# Recognition of a bacterial short-chain dehydrogenase/reductase by a minibinder

The target is a bacterial short-chain dehydrogenase/reductase.

Target sequence: MNDTPVWFITGSSAGLGFELAKSVLERGWRAVVTARQPERLKALIAEHEARALALRVDVTDISTIRTAVAGAIAAFGRIDVLVNNAGYSYLAAIEEGDDEGVRKQFETNLFGLINVTKEVLPGMRARRKGHVVNISSLGGLVAFAATGYYHATKFAVEAISESLSYEVAPLGVKVTIVEPGAFRTNWAGSSMVESPIRIEDYDDTAGKRRQSTKASSGNQPGDPSRAAAAIIKAVEAEVPPLRLLLGAPALDIAHKRLEALKANFDAWKDVTLSADFPDSRKD

Starting binder sequence: SKEELLADVREALRKLQAAQKNGQIPEVIDFLERQLKRAFRAYQGAGEDAEFSEEEIAEFLKEVDAEQ

Folding the sequences together gives this model.
Amino acid sequence: MNDTPVWFITGSSAGLGFELAKSVLERGWRAVVTARQPERLKALIAEHEARALALRVDVTDISTIRTAVAGAIAAFGRIDVLVNNAGYSYLAAIEEGDDEGVRKQFETNLFGLINVTKEVLPGMRARRKGHVVNISSLGGLVAFAATGYYHATKFAVEAISESLSYEVAPLGVKVTIVEPGAFRTNWAGSSMVESPIRIEDYDDTAGKRRQSTKASSGNQPGDPSRAAAAIIKAVEAEVPPLRLLLGAPALDIAHKRLEALKANFDAWKDVTLSADFPDSRKD
Amino acid sequence: SKEELLADVREALRKLQAAQKNGQIPEVIDFLERQLKRAFRAYQGAGEDAEFSEEEIAEFLKEVDAEQ
């Protein structure tokens, strides 16, 4: 149907991006599916050649983004839903972070997302219609040992996305931040990068978390297919949420984090309130 | 309707020719060529195995336009 939605999805070759692209195409919708290695997208688009366009995108290379967005417009005339899903995890205690590895985290998870958004958003704004879906994480709301740099990128995605939502709301563009907990993926391309640096003093905290994170691979409670269905439900909602948290353990952790944060502020309330000029408080 | 199917063929050809002129990458050109052929098969009532070239379709449309 010429009137079906057009989705543009980064990181479509594995994990949640793959399952989301698959679910979009199975609904009869149109999709530009992207990956750094587009040959990995062949199986995804094989049964949907009339509605699926597979293009190369490296979110850290602006020229690939411009080419792919221009191609999407040439093929489909518009992009209705942008899904910024490209990203990866990085394991290191903060002191164990190698400079190059840390910077690459930000280049992909944050700056890459910004690059794609800035290329797609002008068209959405001109049409007064669009939906930017940014794949963050539970780890964009809560931090744990050994994944601090990953959290920094996802907290930044939360901040950028919320700020954008206020700016584009009067322009008819919606923003949804998806916050998955631990989800089970079967693709080898879903990579978890570790720092080559190890400091023994962190073995009982970061070291244990690096081990437990690797040991849980394949046993995560989250179903990527069900996550894809939830994302589509949110995008189709009359009033989409700003935040879509996914997974029962993630909800529990998020609730405990909110309670702990409130308790911290309440406990130091008098000190907090003492920081204003006395003559400004009445207002 | 036959009129709607013909309009689909014109649109598909226009998109393909614009993409070629603008130097779009092969993946986009290939996709648009498949869309043009699919639209024309639907208009002609032909099977999925029917082969039509871009040039044949463009010539057909020129003949249709000349009759108007």

All structures and binding effects here are computed predictions, and experiments might show something different.

## Candidate 1

With Lys15Leu, Gln24Arg and Arg38Leu, the binder is predicted to bind more weakly than the starting design, which is kept. In the binder's loop, Gln24 rests against target Ala74, whereas arginine finds no lasting partner. Leu15 only grazes the target, and Leu38 preserves the contact with target Ala50. The lost loop contact may matter, but the replacements cannot be judged separately.

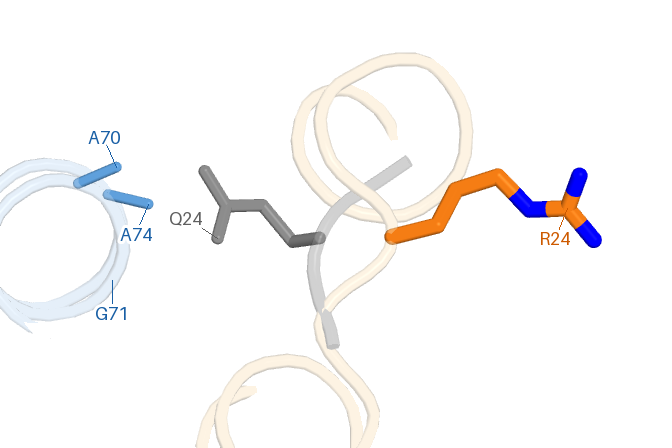
Gln24Arg beside target Ala70, Gly71 and Ala74, with the old side chain gray, the new one orange and target residues blue. Throughout, dashed lines are the polar contacts of just the one model drawn; the description keeps to bonds found in a majority of the models.

## Candidate 2

Phe31Leu is predicted to be very harmful and is discarded. From the binder's second helix, Phe31 lies against target Ala50, Leu53, Ala75 and Phe76. With leucine, the binder has no reliable placement. Hydrophobicity alone seems insufficient for this patch, which may need the broad face of a ring.

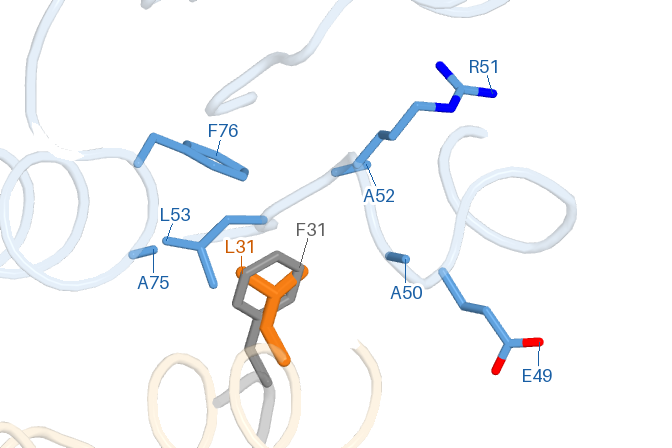
Phe31Leu among target residues including Ala50, Leu53, Ala75 and Phe76.

## Candidate 3

Gln20Lys, Arg34Lys and Glu48Pro together are predicted to be helpful, and this becomes the best design so far. None of the new residues touches the target steadily. Binder Arg34 brushes target Glu49 before the change; afterward, binder Arg38 forms a salt bridge with that glutamate. The new charge pair may explain the gain, though no single replacement can be credited.

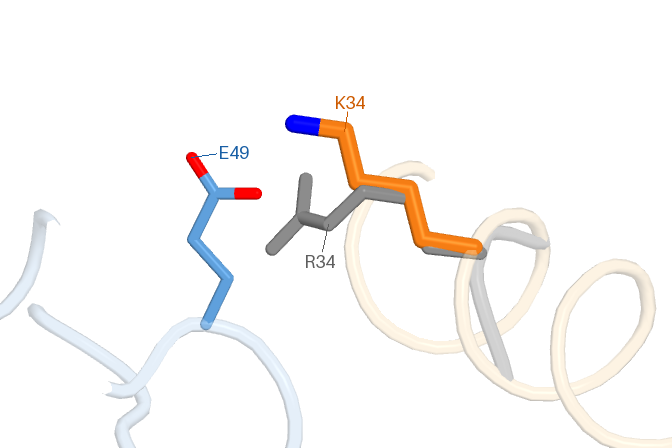
Arg34Lys near target Glu49.

## Candidate 4

A binder carrying Lys15Tyr, Val28Ser and Arg38Val is predicted to bind much more weakly, so candidate 3 stands. No dependable complex emerges. Serine puts a polar group where Val28 covers target Gly71, valine cannot keep the salt bridge to target Glu49, and tyrosine adds bulk near target Ala74 and Ala75. Any of these could contribute.

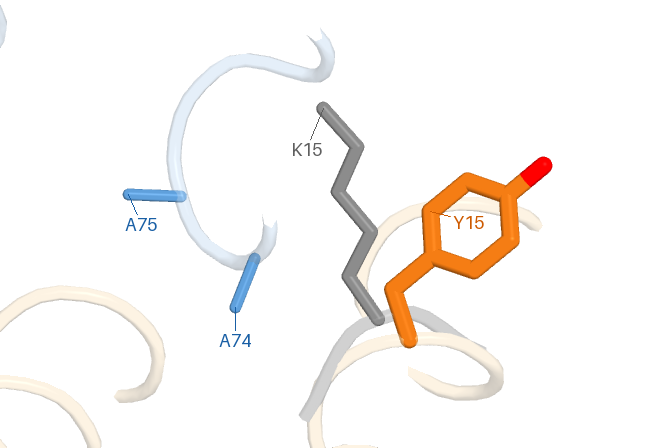
Lys15Tyr near target Ala74 and Ala75, with the variant laid onto the earlier pose.

## Candidate 5

Lys15Arg is predicted to be helpful and is carried forward. On the binder's first helix, lysine only skims target Ala74 and Ala75. Arginine hydrogen-bonds to the backbone of target Ala75 and leans on target Phe76. Its flat guanidinium group suits both roles, apparently outweighing the nearby positive charge of target Arg30.

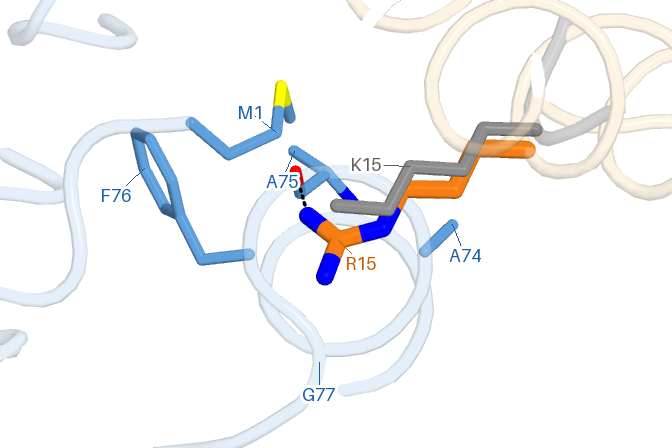
Lys15Arg beside target Ala74, Ala75 and Phe76.

## Candidate 6

After Phe31Val, the design is predicted to bind far more weakly, and phenylalanine stays. Valine still reaches target Leu53 and Phe76, but not Ala50 or Ala75. Binder Arg15 also loses its hydrogen bond to target Ala75. New packing by binder Glu27, Val28 and Leu32 suggests that the helix resettles around the smaller residue without making up for the ring.

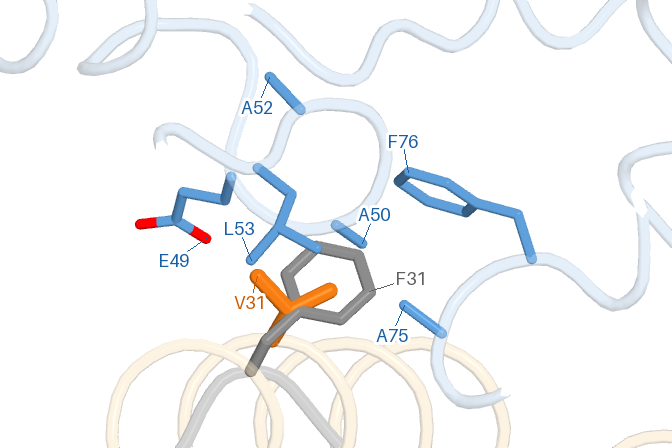
Phe31Val with target Ala50, Leu53, Ala75 and Phe76.

## Candidate 7

The combination of Arg15Val, Ile25Leu and Gln35Phe is predicted to be very harmful, leaving candidate 5 in place. The binder's position becomes uncertain. Neither valine nor phenylalanine can supply the side-chain hydrogen bonds that Arg15 and Gln35 make to the target backbone at Ala75 and Ala50, a plausible cost. Leucine also reshapes the loop residue that meets target Thr67.

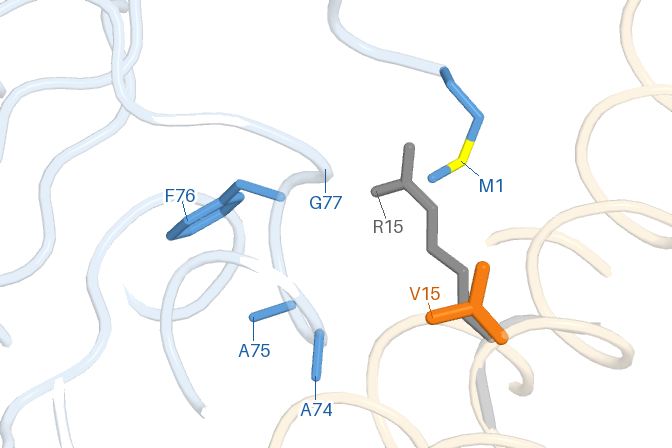
Arg15Val near target Ala75 and Phe76, with the variant superimposed on the earlier pose.

## Candidate 8

Asp8Leu, Arg15Phe and Leu32Ile give a design that is predicted to bind more weakly and is set aside. It docks differently. Binder residue 8 trades its hydrogen bond and packing with target Met1 for contact with target Ile73. Phe15 lies against target Leu55, Thr67, Ala70 and Gly71, while Ile32 meets target Ala74 and Ala75. Exchanging directional polar contacts for nonpolar surface may allow this shift.

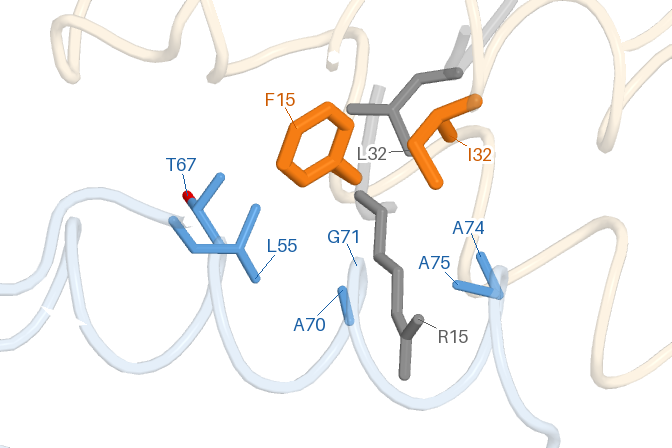
Arg15Phe and Leu32Ile with target Leu55, Thr67, Ala74 and Ala75, the old binder laid onto the new pose.

## Candidate 9

With Val28Ile, Phe31Leu and Arg38Ile, the binder is predicted to bind much more weakly, and none is retained. No trustworthy docking remains. The second helix gives up both its ring at 31 and the charge that pairs with target Glu49. Phe31Leu could account for the result, as in candidate 2, so little can be inferred about Ile28.

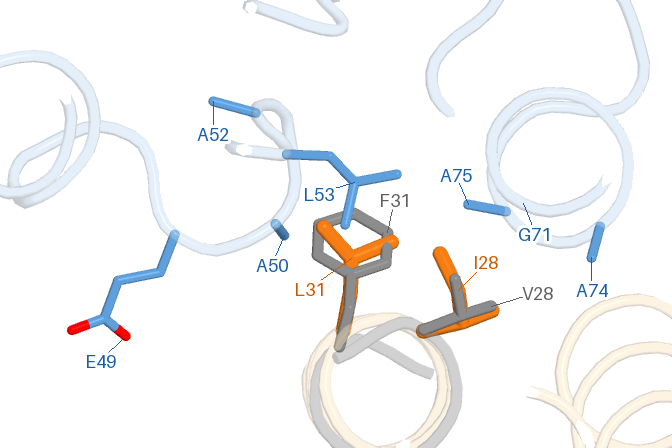
Phe31Leu and Val28Ile near target Ala50, Leu53, Gly71 and Ala75.

## Candidate 10

Glu27His is predicted to be harmful, so candidate 5 remains the best design so far. On the binder's second helix, glutamate makes only glancing contact with target Leu53, Ala54 and Leu55. Histidine gains a hydrogen bond to the backbone of target Ala54, so the contacts do not explain the loss.

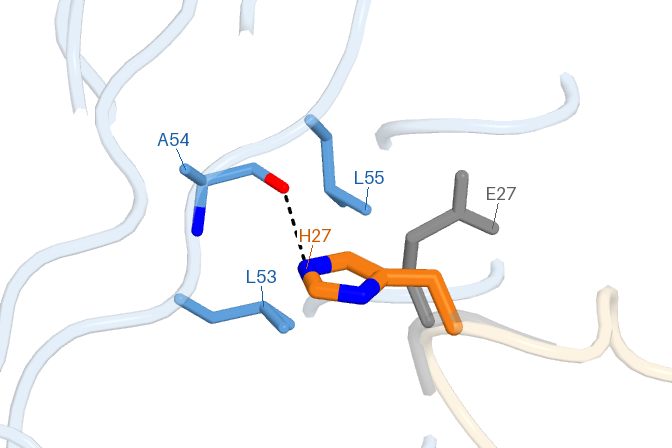
Glu27His alongside target Leu53, Ala54 and Leu55.

## Candidate 11

Leu32Ile alone is predicted to be harmless, leaving binding about the same, and is not adopted. Isoleucine settles against target Ala74 and Ala75, which leucine scarcely reaches. Binder Val28 gains contact with target Leu55, while binder Arg38 loses packing against target Glu49. These changes may offset one another.

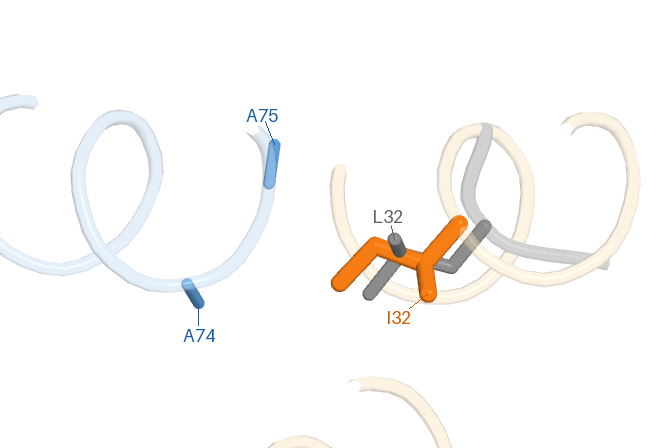
Leu32Ile beside target Ala74 and Ala75.

## Candidate 12

Combining Asn22Asp, Leu32Ile and Gln35Asn yields a binder that is predicted to bind more tightly and becomes the best design so far. Ile32 again meets target Ala74 and Ala75, the shorter Asn35 keeps the hydrogen bond to the backbone of target Ala50, and Asp22 has no regular partner. Binder Val28 and Phe31 extend their packing to target Leu55 and Ala52, respectively.

Binder Arg15 now bonds to the target backbone at Ala74 instead of Ala75 and is no longer close to target Arg30. Closer packing and less repulsion could both help. Since Leu32Ile alone changes little, the gain seems to need at least one of its companions.

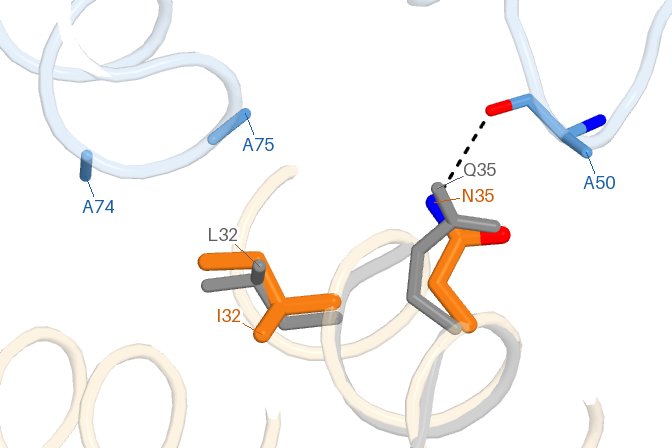
Leu32Ile and Gln35Asn with target Ala50, Ala74 and Ala75.

## Candidate 13

Arg15Phe is predicted to be very harmful, and arginine is kept. The phenyl ring cannot reproduce the hydrogen bond to the backbone of target Ala74, and no convincing bound arrangement appears. This end of the target helix probably suits a long, positively charged donor better than a nonpolar ring.

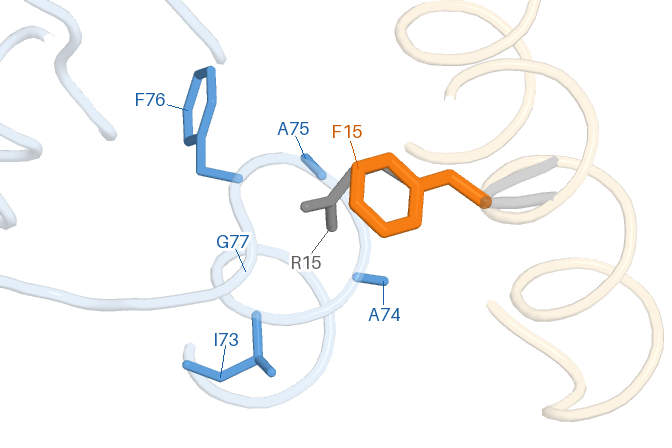
Arg15Phe near target Ala74, Ala75 and Phe76, with the variant overlaid on the earlier pose.

## Candidate 14

With Asp8Glu, Glu11Tyr and Asn35Asp, the design is predicted to bind far more weakly, so candidate 12 stands. Glu8 still touches target Met1 but lacks the backbone hydrogen bond, and Tyr11 loses hold of that residue. Asp35 no longer bonds to target Ala50, and the salt bridge from binder Arg38 to target Glu49 disappears. Aspartate lacks the amide's donor group and might repel that glutamate, although its share of the loss is unknown.

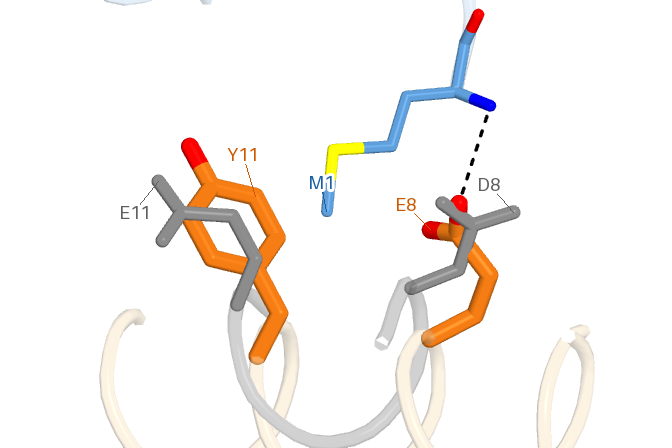
Asp8Glu and Glu11Tyr beside target Met1.

## Candidate 15

Asp8Leu, Arg15Gln and Phe31Gln are jointly predicted to be very harmful and are dropped. The binder cannot be placed with confidence. Leucine removes the side chain that hydrogen-bonds to target Met1, and Gln15 lacks arginine's charge. Gln31 offers a polar amide to the largely nonpolar patch around target Leu53 and Phe76, a likely liability.

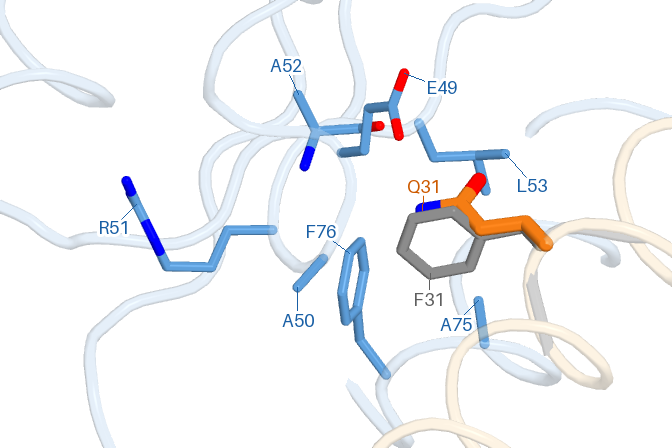
Phe31Gln near target Ala50, Leu53 and Phe76, with the variant laid onto the earlier pose.

## Candidate 16

A design with Glu11Asp, Arg15Gln and Ile25Thr is predicted to bind more weakly and is not carried forward. Gln15 hydrogen-bonds to the target backbone at Ala74 and Ala75, but packing thins elsewhere. The shorter Asp11 loses target Met1, Thr25 hardly reaches target Thr67, and binder Asp8 and Val28 stop packing against target Met1 and Leu55, respectively. Glutamine's hydrogen bonds apparently do not compensate.

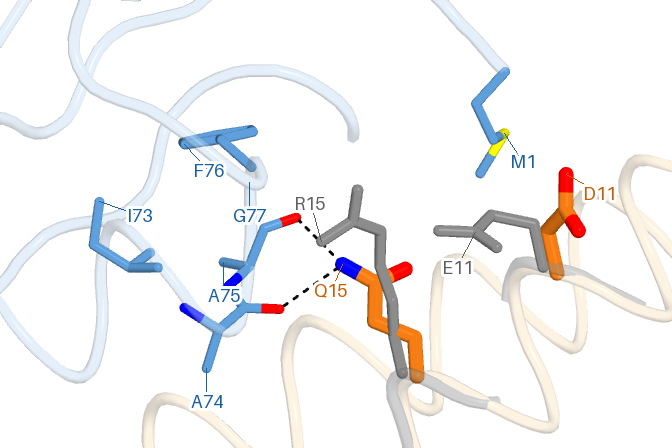
Arg15Gln and Glu11Asp with target Met1, Ala74 and Ala75.

## Candidate 17

The set Arg15Leu, Phe31Thr and Arg38Val is predicted to be very harmful and is rejected. No well-defined complex results. The binder loses its donor to target Ala74, its ring against target Leu53 and Phe76, and its charge opposite target Glu49, so the individual costs cannot be separated.

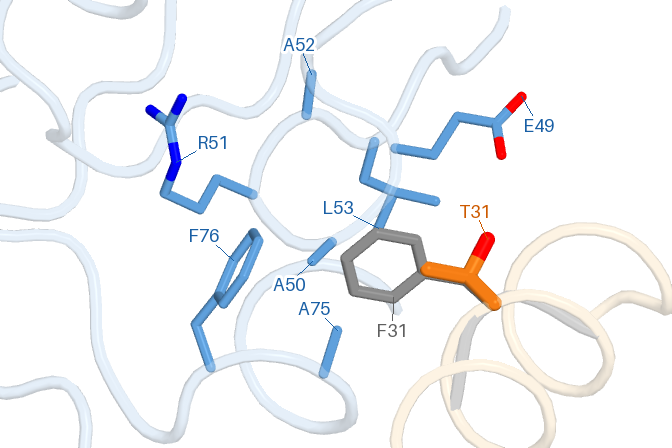
Phe31Thr near target Ala50, Leu53 and Phe76, with the variant superimposed on the earlier pose.

## The final design

Candidate 12 is the best overall and is predicted to bind much more tightly than the starting design. It carries Lys15Arg, Gln20Lys, Asn22Asp, Leu32Ile, Arg34Lys, Gln35Asn and Glu48Pro.

Final binder sequence: SKEELLADVREALRRLQAAKKDGQIPEVIDFIEKNLKRAFRAYQGAGPDAEFSEEEIAEFLKEVDAEQ

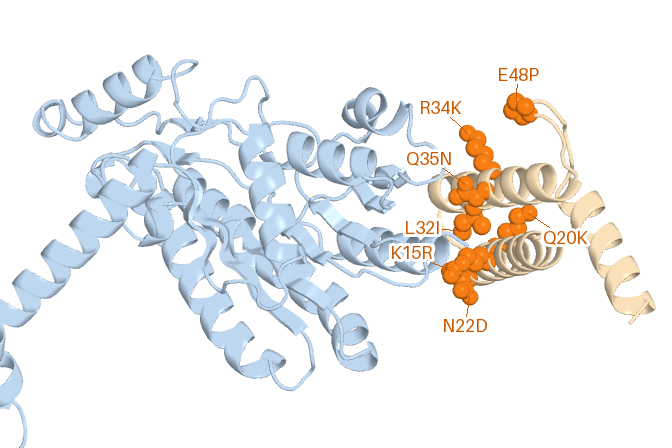
The whole final complex, with the target pale blue, the binder pale orange and side chains that differ from the start as orange spheres.

## What this target wants from a binder

The predictions most clearly favor phenylalanine at binder position 31, spread across target Ala50, Leu53, Ala75 and Phe76, and arginine at position 15, donating to the target backbone around Ala74 and Ala75. Single replacements support both choices.

Less directly, they favor nonpolar side chains at binder positions 25, 28 and 32, facing target Thr67, Leu55, Gly71, Ala74 and Ala75. Around these, the preferred binder has an amide at 35 for the backbone of target Ala50, arginine at 38 for target Glu49, and Asp8 and Glu11 beside target Met1.

The predictions disfavor smaller side chains at binder position 31, phenylalanine at 15 and histidine at 27, as well as combinations that exchange the polar anchors for hydrophobic residues.